The site on this target, a nuclear transport factor 2 family protein from Aurantiacibacter, mixes aromatic rings with amides and charged groups. A binder must cover the nonpolar surfaces without depriving the polar groups of hydrogen-bond partners. Here the binder is a nanobody, and each mutant is compared with its parent, the best design up to that point. None of these nanobodies has been made or assayed, so all structures and effects on binding are computed.

Target sequence: MRKFMMSLGALAVFAVHTAAPAQGDQQRSPEQVIASATAAYQARDRARFVAHFADDAIVDANGFSFQGRAQIAEAYAQNFRPDAPTVRVVDREAYGNRVIDTVEYTERGQVYCCTVTAYFVEDGQITYARVTM

Starting nanobody: QVQLVETGGGLVQPGGSLRLSCAASGFTFSDTGMGWARQVPGKGLEWVSYISSSGNTNYQDSVKGRFTISRDNAKSTVYLQMNSLKPEDTAVYYCATVLINIYVSGGKDSWGQGTQVTVSS

Numbering is sequential along each chain and follows no antibody scheme. Residues belong to the nanobody unless attributed to the target.

## Mutant 1: N58L, S105R

N58 in CDR2 rests against target F64, and S105 in CDR3 grazes target E107. The mutations leave predicted stability essentially unchanged, and the parent is retained. L58 shifts to target F66, while R105 and D31 form salt bridges with target E107 and R81, respectively. Lost contacts, including hydrogen bonds from T32 and S53, may offset these gains.

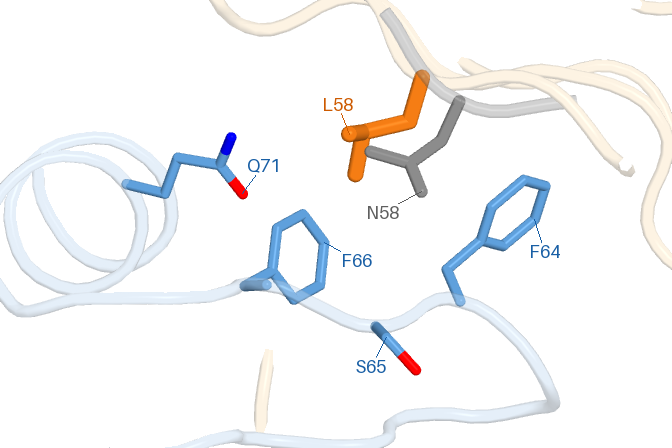
N58L near target F64, F66 and Q71, with the old side chain gray, the new one orange and target residues blue. These views use one predicted model apiece and draw its polar contacts as dashes; the text goes by what most predictions agree on, which may be fewer bonds.

## Mutant 2: D31E, S54F, Y59F

S54 hydrogen-bonds to target E74 through both backbone and side chain, while D31 and Y59 only brush target A77 and F64. The combination is computed to be unfavorable and is dropped. No reliable binding geometry emerges. Replacing a hydroxyl with a bulky ring beside a carboxylate is a plausible cause, though not an isolated one.

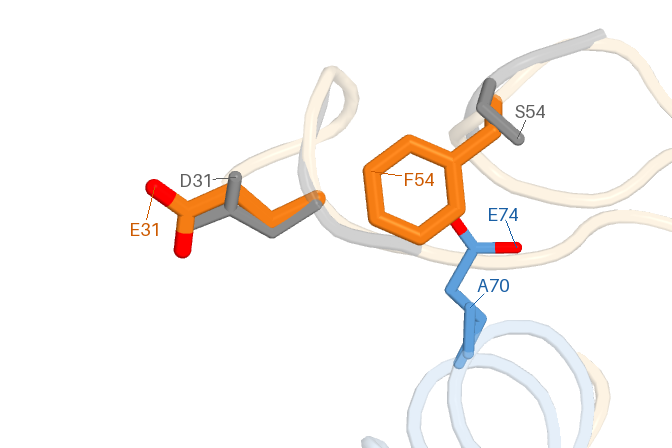
S54F and D31E overlaid on the parent's pose, with target A70 and E74.

## Mutant 3: S53K, S105I

S53 donates a hydrogen bond to target E74, and S105 lies at the edge of target E107. These mutations are predicted to destabilize the complex and are discarded. The mutant cannot be placed with confidence, so it is unclear whether the long lysine or the branched isoleucine is responsible.

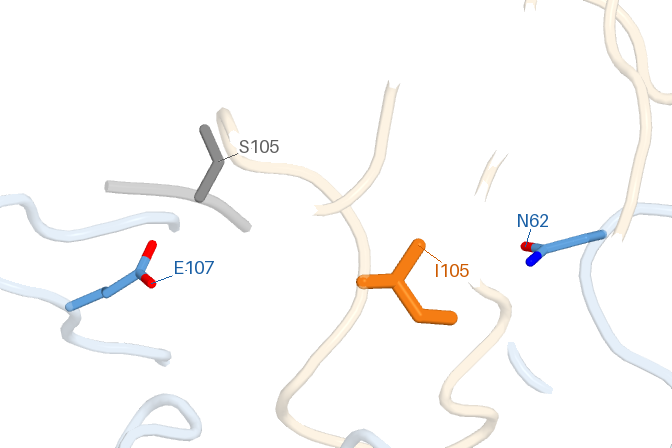
S105I overlaid on the parent's pose, with target N62 and E107.

## Mutant 4: N58Y

The small amide of N58 lies on target F64. Tyrosine here is computed to be strongly favorable, and this mutant becomes the parent. Y58 covers both target F64 and F66, although T32 loses its hydrogen bond to target Q78. A broad ring probably suits these paired phenylalanines, of which asparagine and leucine each reach only one in this background.

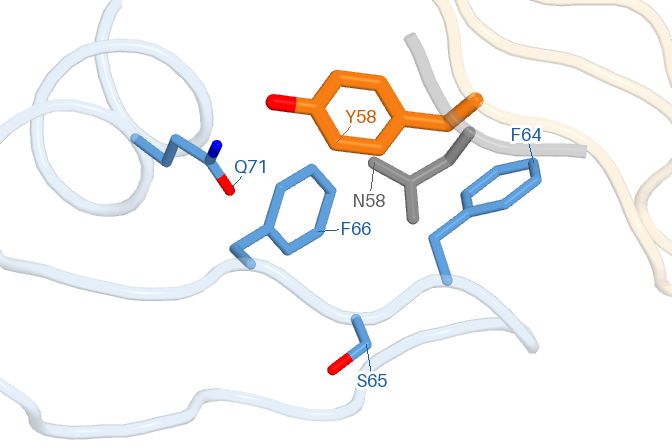
N58Y with target F64, S65, F66 and Q71.

## Mutant 5: T32R, S54D

T32 in CDR1 leans on target Q78, and S54 hydrogen-bonds to target E74. A large destabilization is predicted, and neither mutation is kept. No dependable pose is found. D54 would put one carboxylate beside another, and R32 may crowd its surroundings, but their effects cannot be separated.

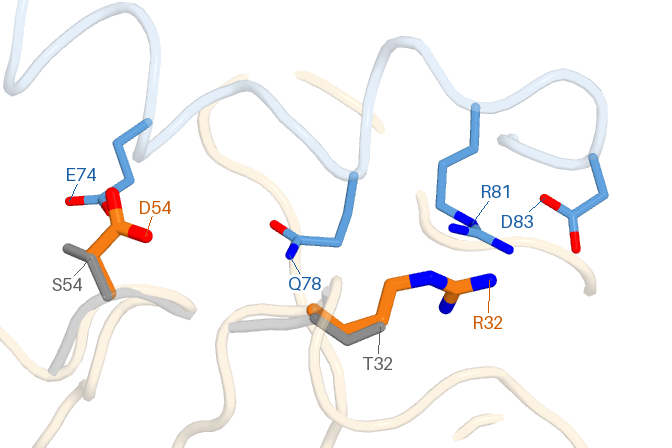
T32R and S54D overlaid on the parent's pose, with target E74, Q78, R81 and D83.

## Mutant 6: G33D

G33 in CDR1 makes marginal contact with target Q78. Aspartate is computed to be unfavorable, so glycine stays. D33 presses against target Q78, while T32 loses that contact. The added side chain may displace its neighbor and bring negative charge too near target E74.

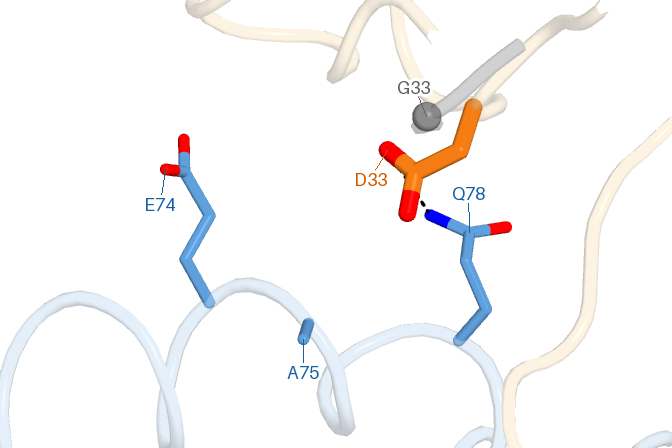
G33D with target E74, A75 and Q78.

## Mutant 7: S53T, S54N, V98I

In this parent, S53 grazes target E74, S54 hydrogen-bonds to it, and V98 in CDR3 skims target Q78. The three mutations are predicted to destabilize the complex and are set aside. T53 has no persistent contact, and I98 remains peripheral. N54 keeps a side-chain hydrogen bond to target E74 but loses the backbone one, which may contribute to the penalty.

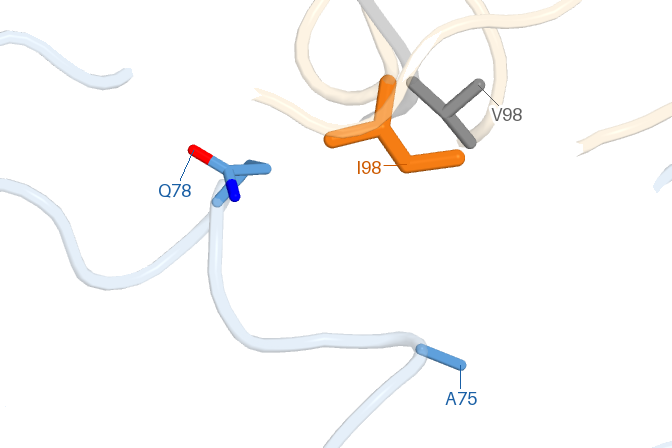
V98I with target A75 and Q78.

## Mutant 8: Y50F, Y59W, V98L

Y50 in CDR2 sits against target F64 and F66, whereas Y59 and V98 only brush target F64 and Q78, respectively. Together the mutations are predicted to stabilize the complex, giving a new parent. F50 keeps both ring contacts, W59 stays peripheral, and L98 reaches target N62. Removing a hydroxyl from a nonpolar contact and extending residue 98 could each help.

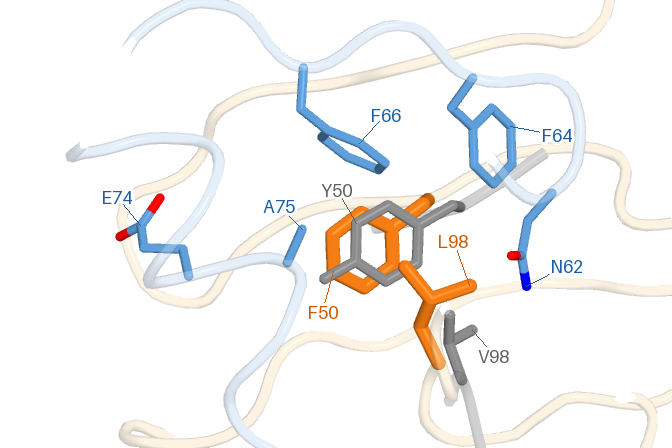
Y50F and V98L with target N62, F64 and F66.

## Mutant 9: L99Q, S110V

L99 contacts target Q78, N79 and P85, and its backbone hydrogen-bonds to target N62. S110 has no lasting partner. The pair is computed to be strongly unfavorable and is rejected. Without a trustworthy pose, the cause could be disturbed packing at position 99, an altered CDR3 shape from V110, or both.

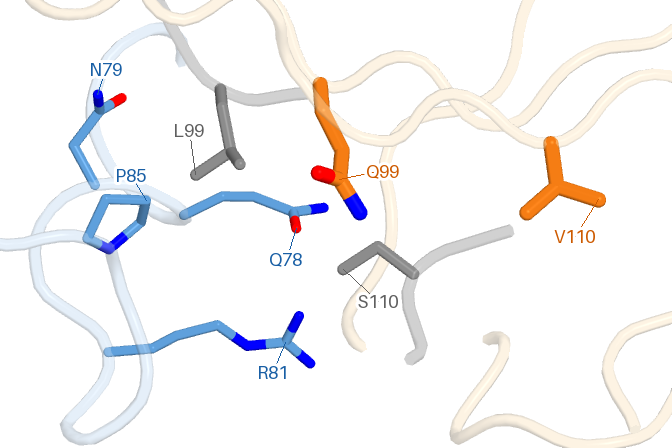
L99Q and S110V with target Q78, N79, R81 and P85.

## Mutant 10: W59Y

W59 lightly touches target G63 and F64. Restoring tyrosine is computed to be favorable and is carried forward. Y59 makes the same faint contacts, so local packing does not explain the gain, although N101 acquires a hydrogen bond to target T117. The benefit in mutant 8 therefore appears to come from Y50F, V98L or both.

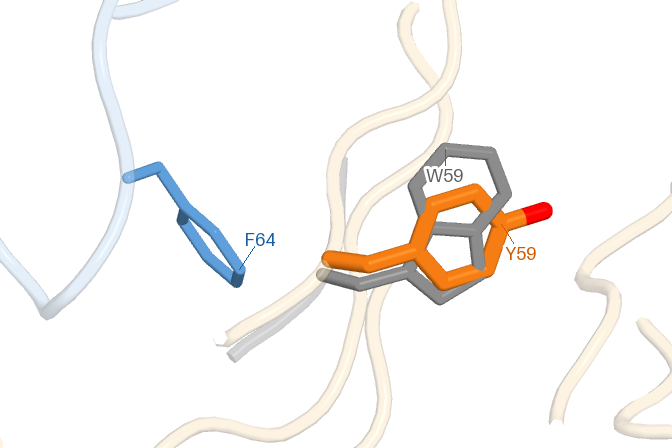
W59Y beside target F64.

## Mutant 11: L98M, N101G

L98 rests on target N62, while N101 hydrogen-bonds to target T117 and contacts target V131. The double mutation is predicted to stabilize the complex and defines the next parent. M98 spans target N62 and F64, and the G101 backbone hydrogen-bonds to target N62 and T115. Flexible methionine may extend the packing and glycine may let the loop settle closer, but neither is assessed alone.

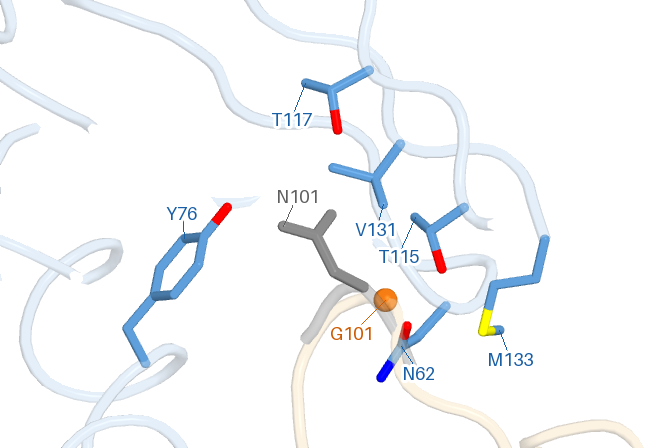
N101G with target N62, T115, T117 and V131.

## Mutant 12: S105Q

S105 has no stable contact in this parent. Glutamine is computed to be neutral and is not adopted. Q105 also finds no steady partner, consistent with an exposed position.

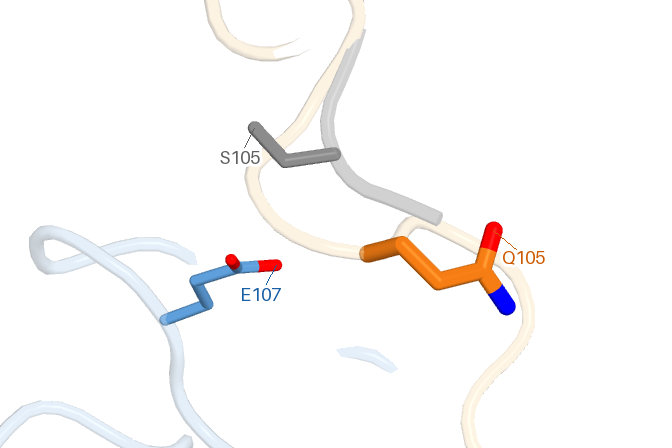
S105Q near target E107, with the parent overlaid on the mutant's pose.

## Mutant 13: S52A

S52 in CDR2 both lies against and hydrogen-bonds to target E74. Predicted stability hardly moves, and the parent stands. A52 retains the packing, while Y58 gains a hydrogen bond to target E74, possibly compensating for the missing hydroxyl.

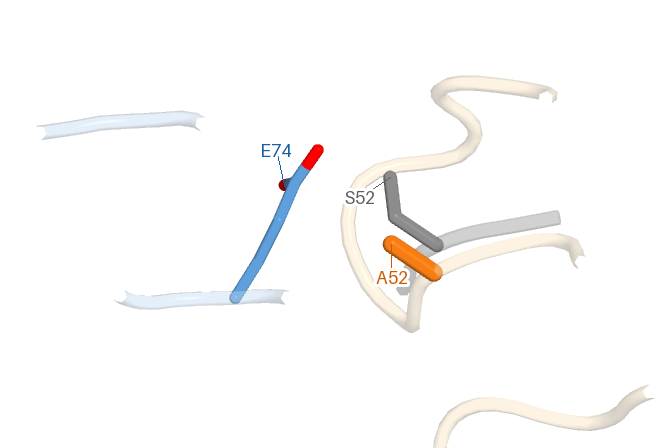
S52A beside target E74.

## Mutant 14: S54G, Y58N, L99P

S54 hydrogen-bonds to target E74. Y58 covers target F64, F66 and Q71, hydrogen-bonding to the last, and L99 contacts target Q78, N79 and P85. This set is predicted to destabilize the complex markedly and is abandoned. G54 loses its hydrogen bond, and N58 keeps the phenylalanines but loses target Q71. P99 retains target Q78 and the backbone bond to target N62, but not target N79 or P85. Mutant 4 suggests that losing the tyrosine accounts for part of the cost.

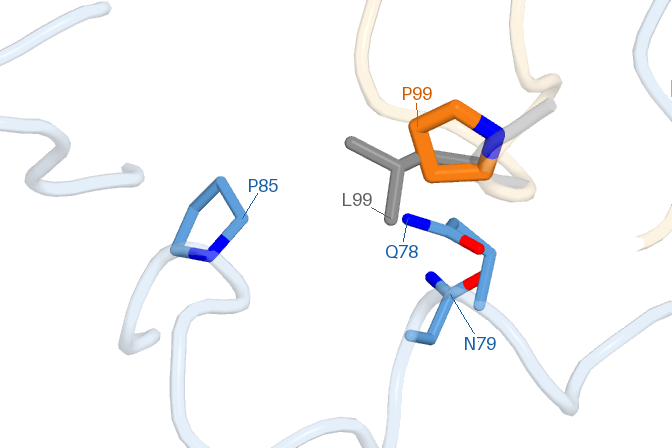
L99P with target Q78, N79 and P85.

## Mutant 15: S52P

S52 again starts with packing and a hydrogen bond at target E74. Proline is computed to make no appreciable difference, and serine is kept. P52 preserves the packing, and Y58 again supplies a hydrogen bond to target E74. As with alanine, a compact residue seems sufficient.

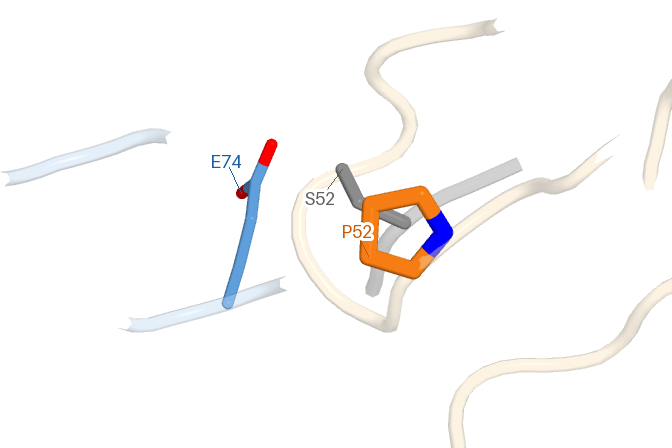
S52P beside target E74.

## Mutant 16: L99R

L99 lies against target Q78, N79 and P85. With arginine, the complex is predicted to be about as stable, so the parent is unchanged. R99 keeps the backbone bond to target N62 and the contacts with target Q78 and P85, and trades target N79 for a salt bridge with target E107. Its aliphatic stem probably substitutes for much of the leucine.

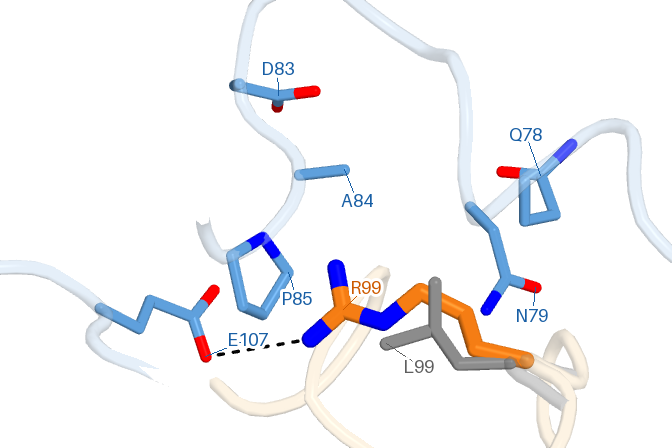
L99R with target Q78, N79, P85 and E107.

## Mutant 17: S105D

S105 lacks a persistent partner. The computed effect of aspartate is negligible, and it is not retained. D105 only grazes target E107, perhaps too loosely for the like charges to matter.

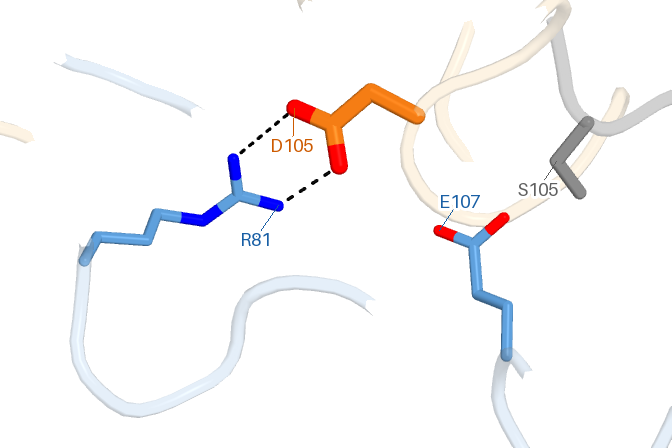
S105D near target R81 and E107, with the parent overlaid on the mutant's pose.

## What the predictions favor

The best design is mutant 11, which carries Y50F, N58Y, V98M and N101G. It has a confidently modelled interface and is predicted to be far more stable in complex than the starting nanobody.

Final nanobody: QVQLVETGGGLVQPGGSLRLSCAASGFTFSDTGMGWARQVPGKGLEWVSFISSSGNTYYQDSVKGRFTISRDNAKSTVYLQMNSLKPEDTAVYYCATMLIGIYVSGGKDSWGQGTQVTVSS

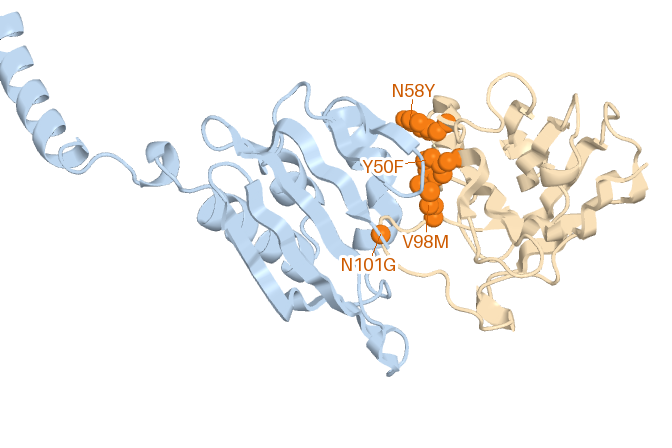
The final complex, with the target pale blue, the nanobody pale orange and side chains that differ from the start as orange spheres.

The predictions favor broad nonpolar coverage of target F64 and F66, shared among W47, F50, Y58 and M98. Tyrosine at 58, which also hydrogen-bonds to target Q71, is the clearest single gain. In CDR3, I100 contacts target A61, F66, A75 and Y76, while I102 and Y103 cover target P85, Y105 and M133, although these three positions are never varied. Position 99 accepts leucine or arginine, both able to reach target P85. Glycine at 101, favored together with M98, offers backbone hydrogen bonds to target N62 and T115.

Near target E74, the predictions favor small residues: every mutant that replaces S54 fares worse, always alongside other mutations, whereas position 52 tolerates alanine or proline. Little is gained by changing position 105. Aspartate at 33 and tryptophan at 59 are disfavored, and, on the weaker evidence of combined mutations, so are bulky or charged residues at 32, 53 and 54.